Side-chain swaps in a nanobody against a Weissella helix-turn-helix protein

The target is a DNA-binding helix-turn-helix protein from Weissella, possibly a single domain of it: MQLGEKITKLRQKMRMNQGEFARLIHVHQSTVSRYERNHIRPDTDTLLILSSLAEVSIHEFLSNRGE

The starting nanobody, numbered sequentially rather than by an antibody scheme, is: QVQLVESGGGSVQAGGSLRLSCAASGNTDSIKIMGWFRQAPGKEREGVAALVPLFDDTYYADSVKGRFTVSLDNAKNTVYLQMNSLKPEDTALYYCAADPRADPEFLKRPGEVAYWGQGTQVTVSA

The predicted pose of the binder on its target:
Amino acid sequence: MQLGEKITKLRQKMRMNQGEFARLIHVHQSTVSRYERNHIRPDTDTLLILSSLAEVSIHEFLSNRGE
Amino acid sequence: QVQLVESGGGSVQAGGSLRLSCAASGNTDSIKIMGWFRQAPGKEREGVAALVPLFDDTYYADSVKGRFTVSLDNAKNTVYLQMNSLKPEDTALYYCAADPRADPEFLKRPGEVAYWGQGTQVTVSA
């Protein structure tokens, strides 16, 4: 699963829309949309927030197990 | 605070199939990775298969790839191990395992696993 899809899964697990999630992680809603579509990659500070919210290591969060 | 109960073990001839189940109860929202380890007599406990529920990421030992499939029923907090094309070398006590933090190295680090089931025996005869 690519990083954008993992961000979508985390947000949906938290039962948040993109606007709510954007406020939680301190970005604009359009930025969340771009993360989820793999158009841009979150910076390190944002990845730390995301991995903490998901309770997974950064290694697991960035892992791509697809072909 | 988490209990794991395995079922589905038994005896089968080589080439057969078995499906193991592991039901989780207690503080199951804390579980971020679940999987299976096994231990044959006189050998070290080894990782078999694991799944990260949030992302549906799966991990397998090389010896079982293509033959075993790990899956999850989120509604029942139950992880399954479908074991096909069983070989006598698969004979072992199979343990369900779970941890509150997911990492790709889960199967390589049995000493860091927080929760264990009691084990279910799988015996594969020639």

All structures and binding effects here are model predictions, and experiments might show something different.

The first mutant swaps Val52 to Asn and Phe55 to Arg in the nanobody's CDR2 loop, and predicted binding is much weaker. In the starting design, Val52 rests against the target's Glu60, while Phe55 lies among the target's Met1, Lys6, Val56, Glu60 and Phe61. The mutant cannot be placed reliably. A charge probably suits that largely nonpolar patch poorly, but either swap could be responsible. The starting sequence remains the working design.

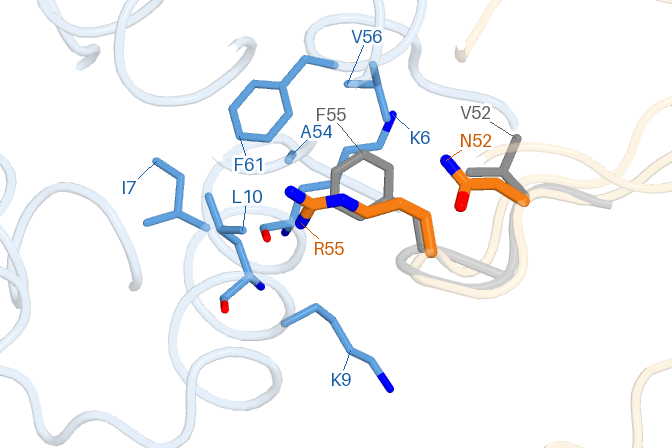
Phe55 to Arg and Val52 to Asn are overlaid on the earlier pose, with old side chains gray, new ones orange and target residues, including Lys6, Val56 and Phe61, blue. Each close-up shows one of several predicted models, with close polar atoms joined by dashes; the text counts only contacts that most of the models share.

Swapping Pro100 to Arg in CDR3 gives higher predicted affinity. Both side chains only graze the target's Glu55, so local contacts do not explain the gain. Elsewhere, the binder's Tyr59 adds a hydrogen bond to the target's Ser63, perhaps because replacing a rigid proline lets the nanobody settle differently. Arg100 joins the working design.

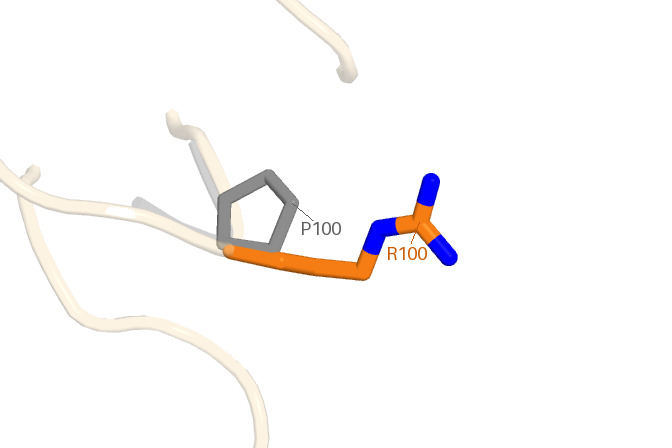
Pro100 to Arg is shown with no target residue near enough to draw.

With Asp57 to Thr in CDR2, the modelled interaction gets weaker. Asp57 forms a salt bridge with the target's Lys6 but sits near the like-charged target residue Glu60. Threonine hydrogen-bonds to that glutamate and touches the target's Gly66, while the salt bridge and the binder's Tyr59 bond to target Ser63 disappear. Relieving the repulsion apparently does not repay these losses, and Asp57 stays.

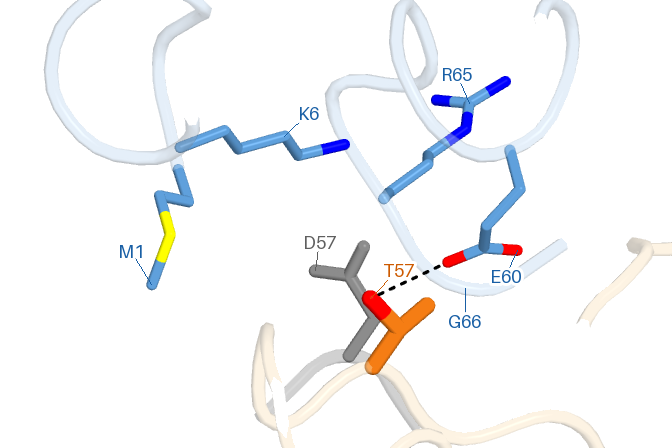
Asp57 to Thr is shown with the target's Lys6, Glu60 and Gly66.

A mutant combining Arg101 to Ser and Ala102 to Tyr in CDR3 is predicted to bind more weakly. Arg101 leans on the target's Ser57, whereas serine finds no lasting partner. Ala102 makes backbone-to-backbone hydrogen bonds with the target's Glu55 and Ser57; tyrosine loses them and lies against the target's Val56 and Glu60, both of which the binder's Phe55 stops touching. A bulky ring may hold the backbones apart, though the two swaps are not separated here. Neither is kept.

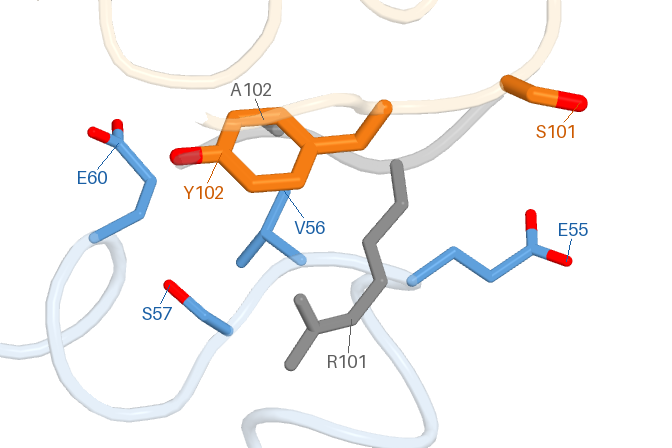
Ala102 to Tyr and Arg101 to Ser appear beside the target's Glu55, Val56, Ser57 and Glu60.

Next come Phe55 to Trp and Tyr59 to Trp, both in CDR2, and predicted affinity is far lower. In the working design, Phe55 fills its nonpolar patch and Tyr59 hydrogen-bonds to the target's Glu60 and Ser63. No dependable arrangement emerges for the mutant. Tryptophan is larger than either residue and lacks tyrosine's hydroxyl, so crowding and lost hydrogen bonds are both plausible. The pair is dropped.

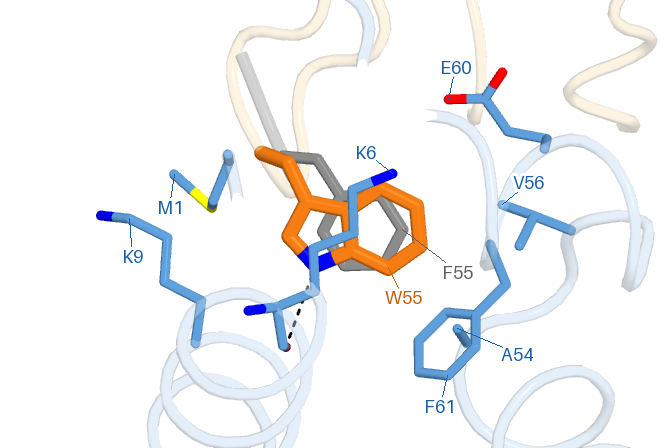
Phe55 to Trp is drawn among the target's Met1, Lys6, Val56 and Phe61.

Pairing Val52 to Ile with Phe55 to Leu makes the modelled interaction much weaker. Both swaps preserve nonpolar character, yet the complex becomes too uncertain to read contacts from. Leucine may be unable to reproduce the broad contact of a flat ring with the target's Met1, Val56 and Phe61, although isoleucine may contribute too. The working design is unchanged.

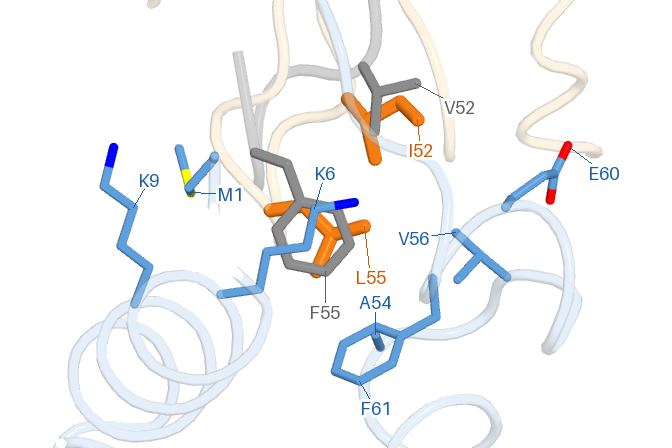
Phe55 to Leu and Val52 to Ile are shown with the target's Met1, Val56, Glu60 and Phe61.

The Pro104 to Glu mutant, in CDR3, is predicted to bind more tightly. Proline sits against the target's His59 and Glu60. Glutamate keeps the histidine contact and adds a hydrogen bond to the target's Ser57, which proline's side chain cannot make. This seems to outweigh losses elsewhere, including the salt bridge from the binder's Lys32 to the target's Glu55. Glu104 is carried forward.

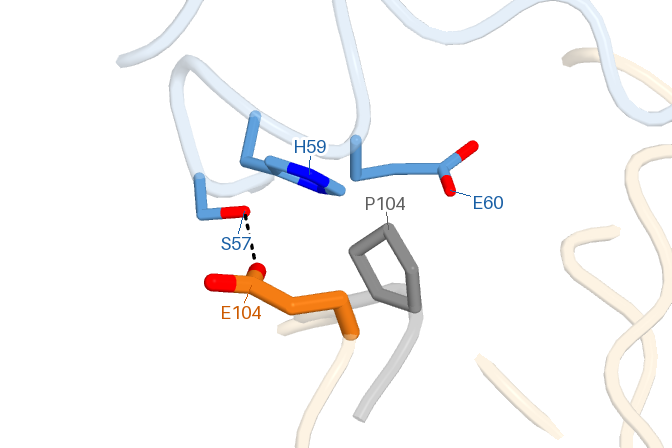
Pro104 to Glu appears with the target's Ser57, His59 and Glu60.

Changing Asp57 to Tyr leaves predicted binding much weaker. In the working design, aspartate pairs with the target's Lys6 and also hydrogen-bonds to the backbone of target residues Arg65 and Gly66. Tyrosine trades these bonds for an ordinary hydrogen bond to Lys6 and one to the target's Ser63 backbone, and the binder's Glu104 ends up near the target's negative Glu60. The ring touches plenty of surface, but evidently cannot replace a compact charge. Asp57 is retained.

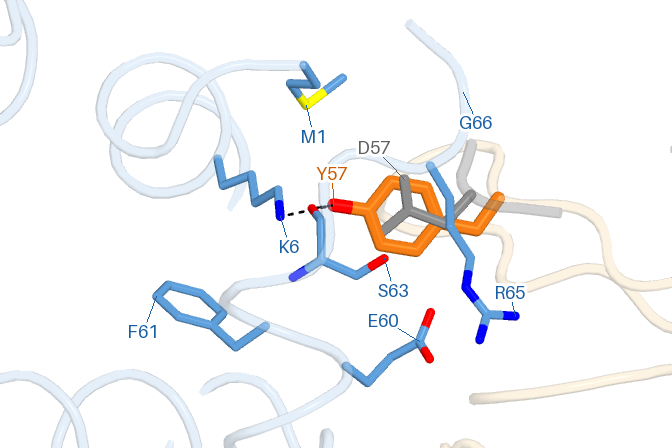
Asp57 to Tyr is drawn with the target's Lys6, Glu60, Ser63 and Arg65.

For Ala102 to Leu, predicted affinity is far lower. Alanine touches the target's Val56 while its backbone pairs with the residues on either side, and the leucine mutant finds no convincing fit. This single swap suggests that there is little room for a larger side chain where the two backbones meet. It is discarded.

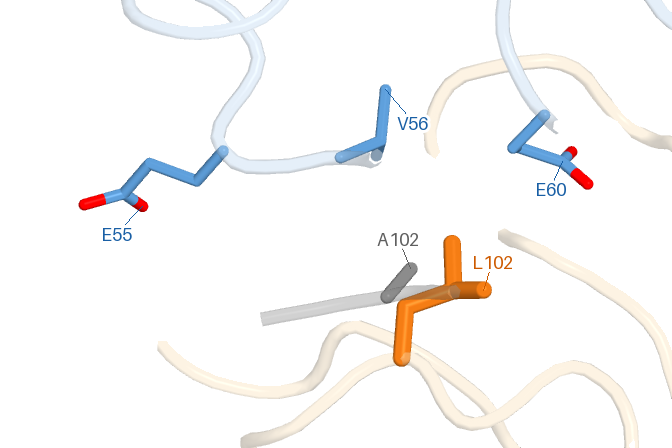
Ala102 to Leu is shown beside the target's Glu55, Val56 and Glu60.

When Asp29 to Asn in CDR1 accompanies Asp103 to Gly in CDR3, the modelled interaction gets much weaker. Asp29 only brushes the target's Lys13, and asparagine holds no stable contact. Asp103 lightly meets the target's Ser57 and Glu60, and glycine keeps just the former. These small losses do not explain the result, especially as the binder's Lys32 regains its salt bridge. Glycine might loosen the loop, but that is conjecture. Both aspartates stay.

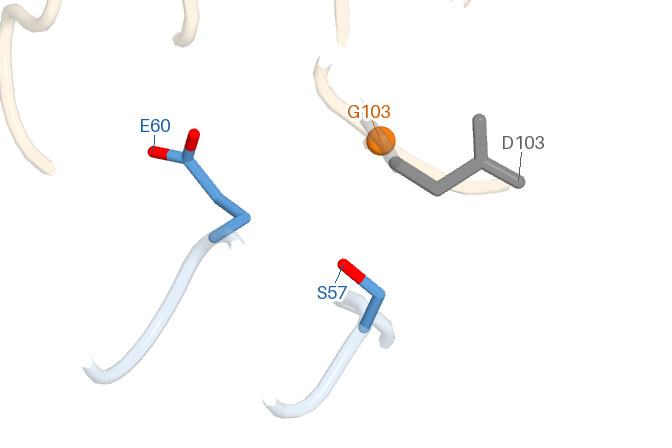
Asp103 to Gly appears with the target's Ser57 and Glu60.

The mutant carrying Lys32 to Arg in CDR1 and Val52 to Ile is predicted to bind more weakly. Arginine forms a salt bridge with the target's Glu55, which lysine only touches in the working design, and isoleucine meets the target's Glu60 as valine does. The contacts offer no reason for the decline, a reminder that an added salt bridge guarantees nothing. Neither swap is adopted.

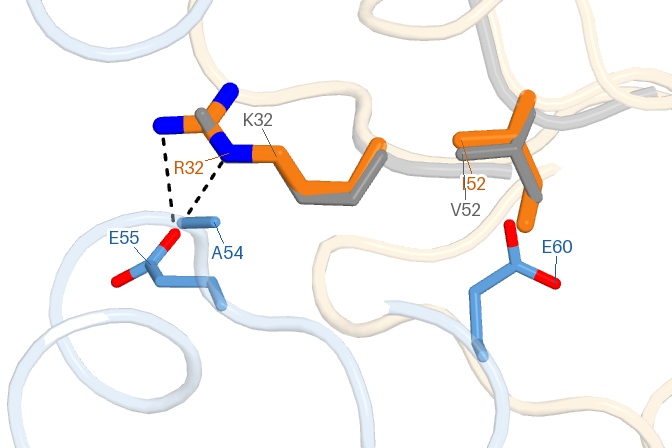
Lys32 to Arg and Val52 to Ile are drawn with the target's Ala54, Glu55 and Glu60.

With Leu54 to Phe in CDR2 and Glu104 to Gln, predicted binding is much weaker. Leu54 nestles against Lys9, Leu10 and Lys13 on a target helix, and Glu104 bonds to the target's Ser57. The mutant's position is unresolved. A rigid ring may fit the helix poorly, or a neutral amide may be a poorer partner for the serine. Both swaps are set aside.

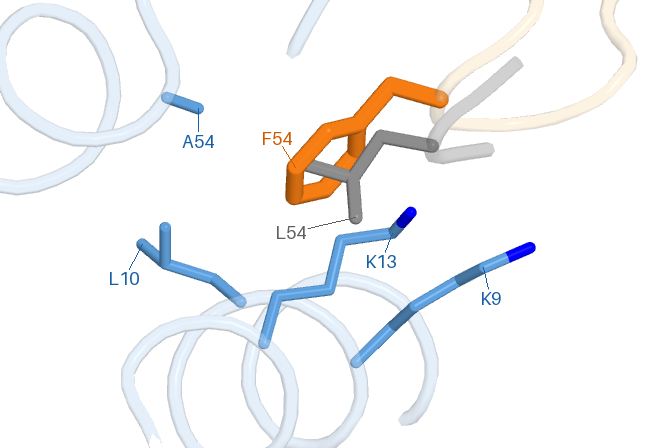
Leu54 to Phe is shown against the target's Lys9, Leu10, Lys13 and Ala54.

Swapping Asp57 to Glu lowers predicted affinity. Glutamate keeps the salt bridge to the target's Lys6, but bonds to the target backbone at Met1 instead of Arg65 and Gly66. Together with the threonine and tyrosine mutants, this suggests that the site needs aspartate's short reach as well as its charge. The working design keeps Asp57.

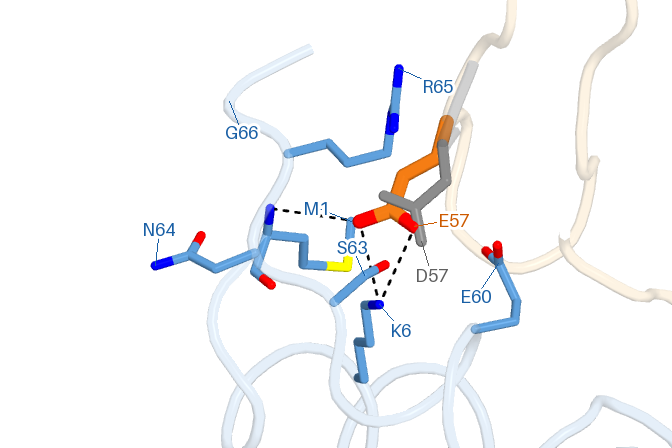
Asp57 to Glu appears among the target's Met1, Lys6, Arg65 and Gly66.

Combining Phe55 to Asp with Glu104 to Ser gives a mutant predicted to bind far more weakly. It has no trustworthy placement, so only the old contacts offer clues. Aspartate would put a charge where the ring meets the target's Met1, Val56 and Phe61, and serine may be too short to reach the target's Ser57. Neither is carried forward.

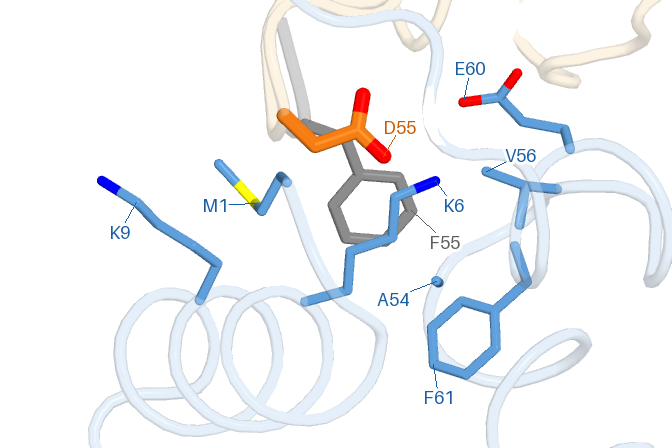
Phe55 to Asp is overlaid on the earlier pose, near the target's Met1, Lys6, Val56 and Phe61.

After the swaps Asp99 to Asn and Ala102 to Gly in CDR3, predicted binding is stronger. Neither residue at position 99 holds a steady contact with the target. Glycine gives up alanine's contact with the target's Val56 but keeps the backbone bonds to its Glu55 and Ser57, and the binder's Phe55 now reaches the target's Ala54. Easier backbone pairing or the removal of a negative charge could be responsible. Both swaps enter the working design.

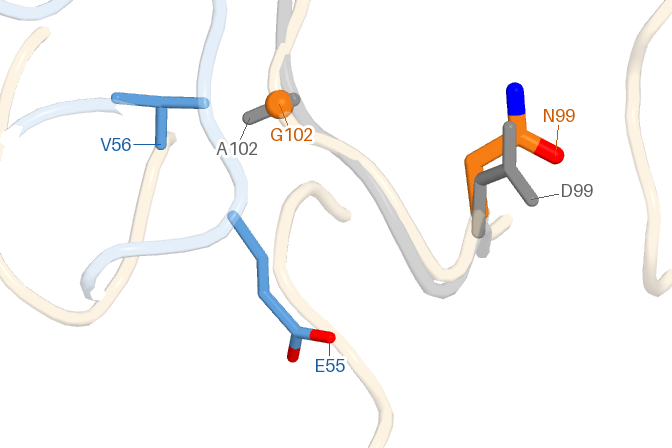
Ala102 to Gly and Asp99 to Asn are shown with the target's Glu55 and Val56.

With Phe55 to Tyr, the modelled interaction gets weaker. Tyrosine adds a hydrogen bond to the backbone of the target's Lys6 and touches its Lys9, but leaves its Val56. The neighbouring binder residue Leu54 also loses contact with the target's Leu10. Accommodating the hydroxyl seems to disturb the nonpolar fit, so Phe55 stays.

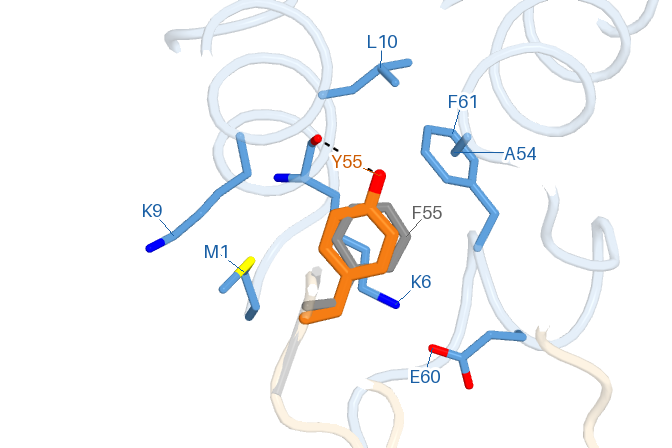
Phe55 to Tyr is drawn with the target's Lys6, Lys9, Leu10 and Phe61.

The best design overall carries Asp99 to Asn, Pro100 to Arg, Ala102 to Gly and Pro104 to Glu, and is predicted to bind much more tightly than the starting nanobody: QVQLVESGGGSVQAGGSLRLSCAASGNTDSIKIMGWFRQAPGKEREGVAALVPLFDDTYYADSVKGRFTVSLDNAKNTVYLQMNSLKPEDTALYYCAANRRGDEEFLKRPGEVAYWGQGTQVTVSA

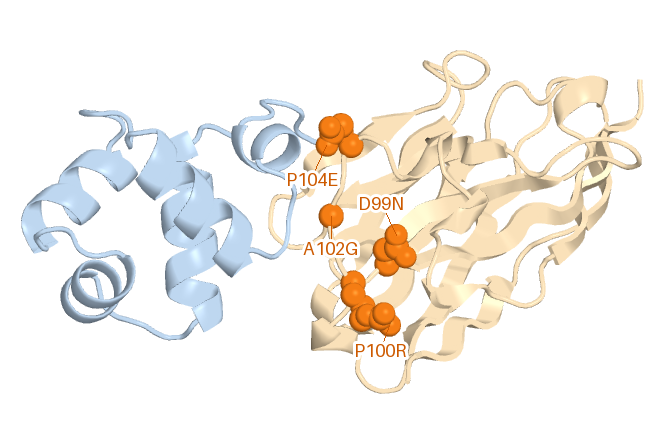
The final complex is shown with the target pale blue, the binder pale orange and the side chains that differ from the start as orange spheres.

Against this target, the predictions favor keeping the binder's CDR2 intact. Phe55 supplies a plain aromatic ring for the patch around the target's Met1, Val56 and Phe61, and Asp57 supplies a short acid for the target's Lys6. The binder's aliphatic Val52 and Leu54 and hydrogen-bonding Tyr59 support them, while its Asp29 and Lys32 form salt bridges with the target's Lys13 and Glu55 in the final design, though these positions were changed only in pairs.

In CDR3, the predictions favor a tiny residue at 102 that allows backbone pairing, and glutamate at 104 to bond with the target's Ser57. They also prefer arginine to proline at 100, despite little direct contact. They argue against bulk at binder position 102, a longer or neutral side chain at 57, and trading the nonpolar fit of Phe55 for an extra polar contact.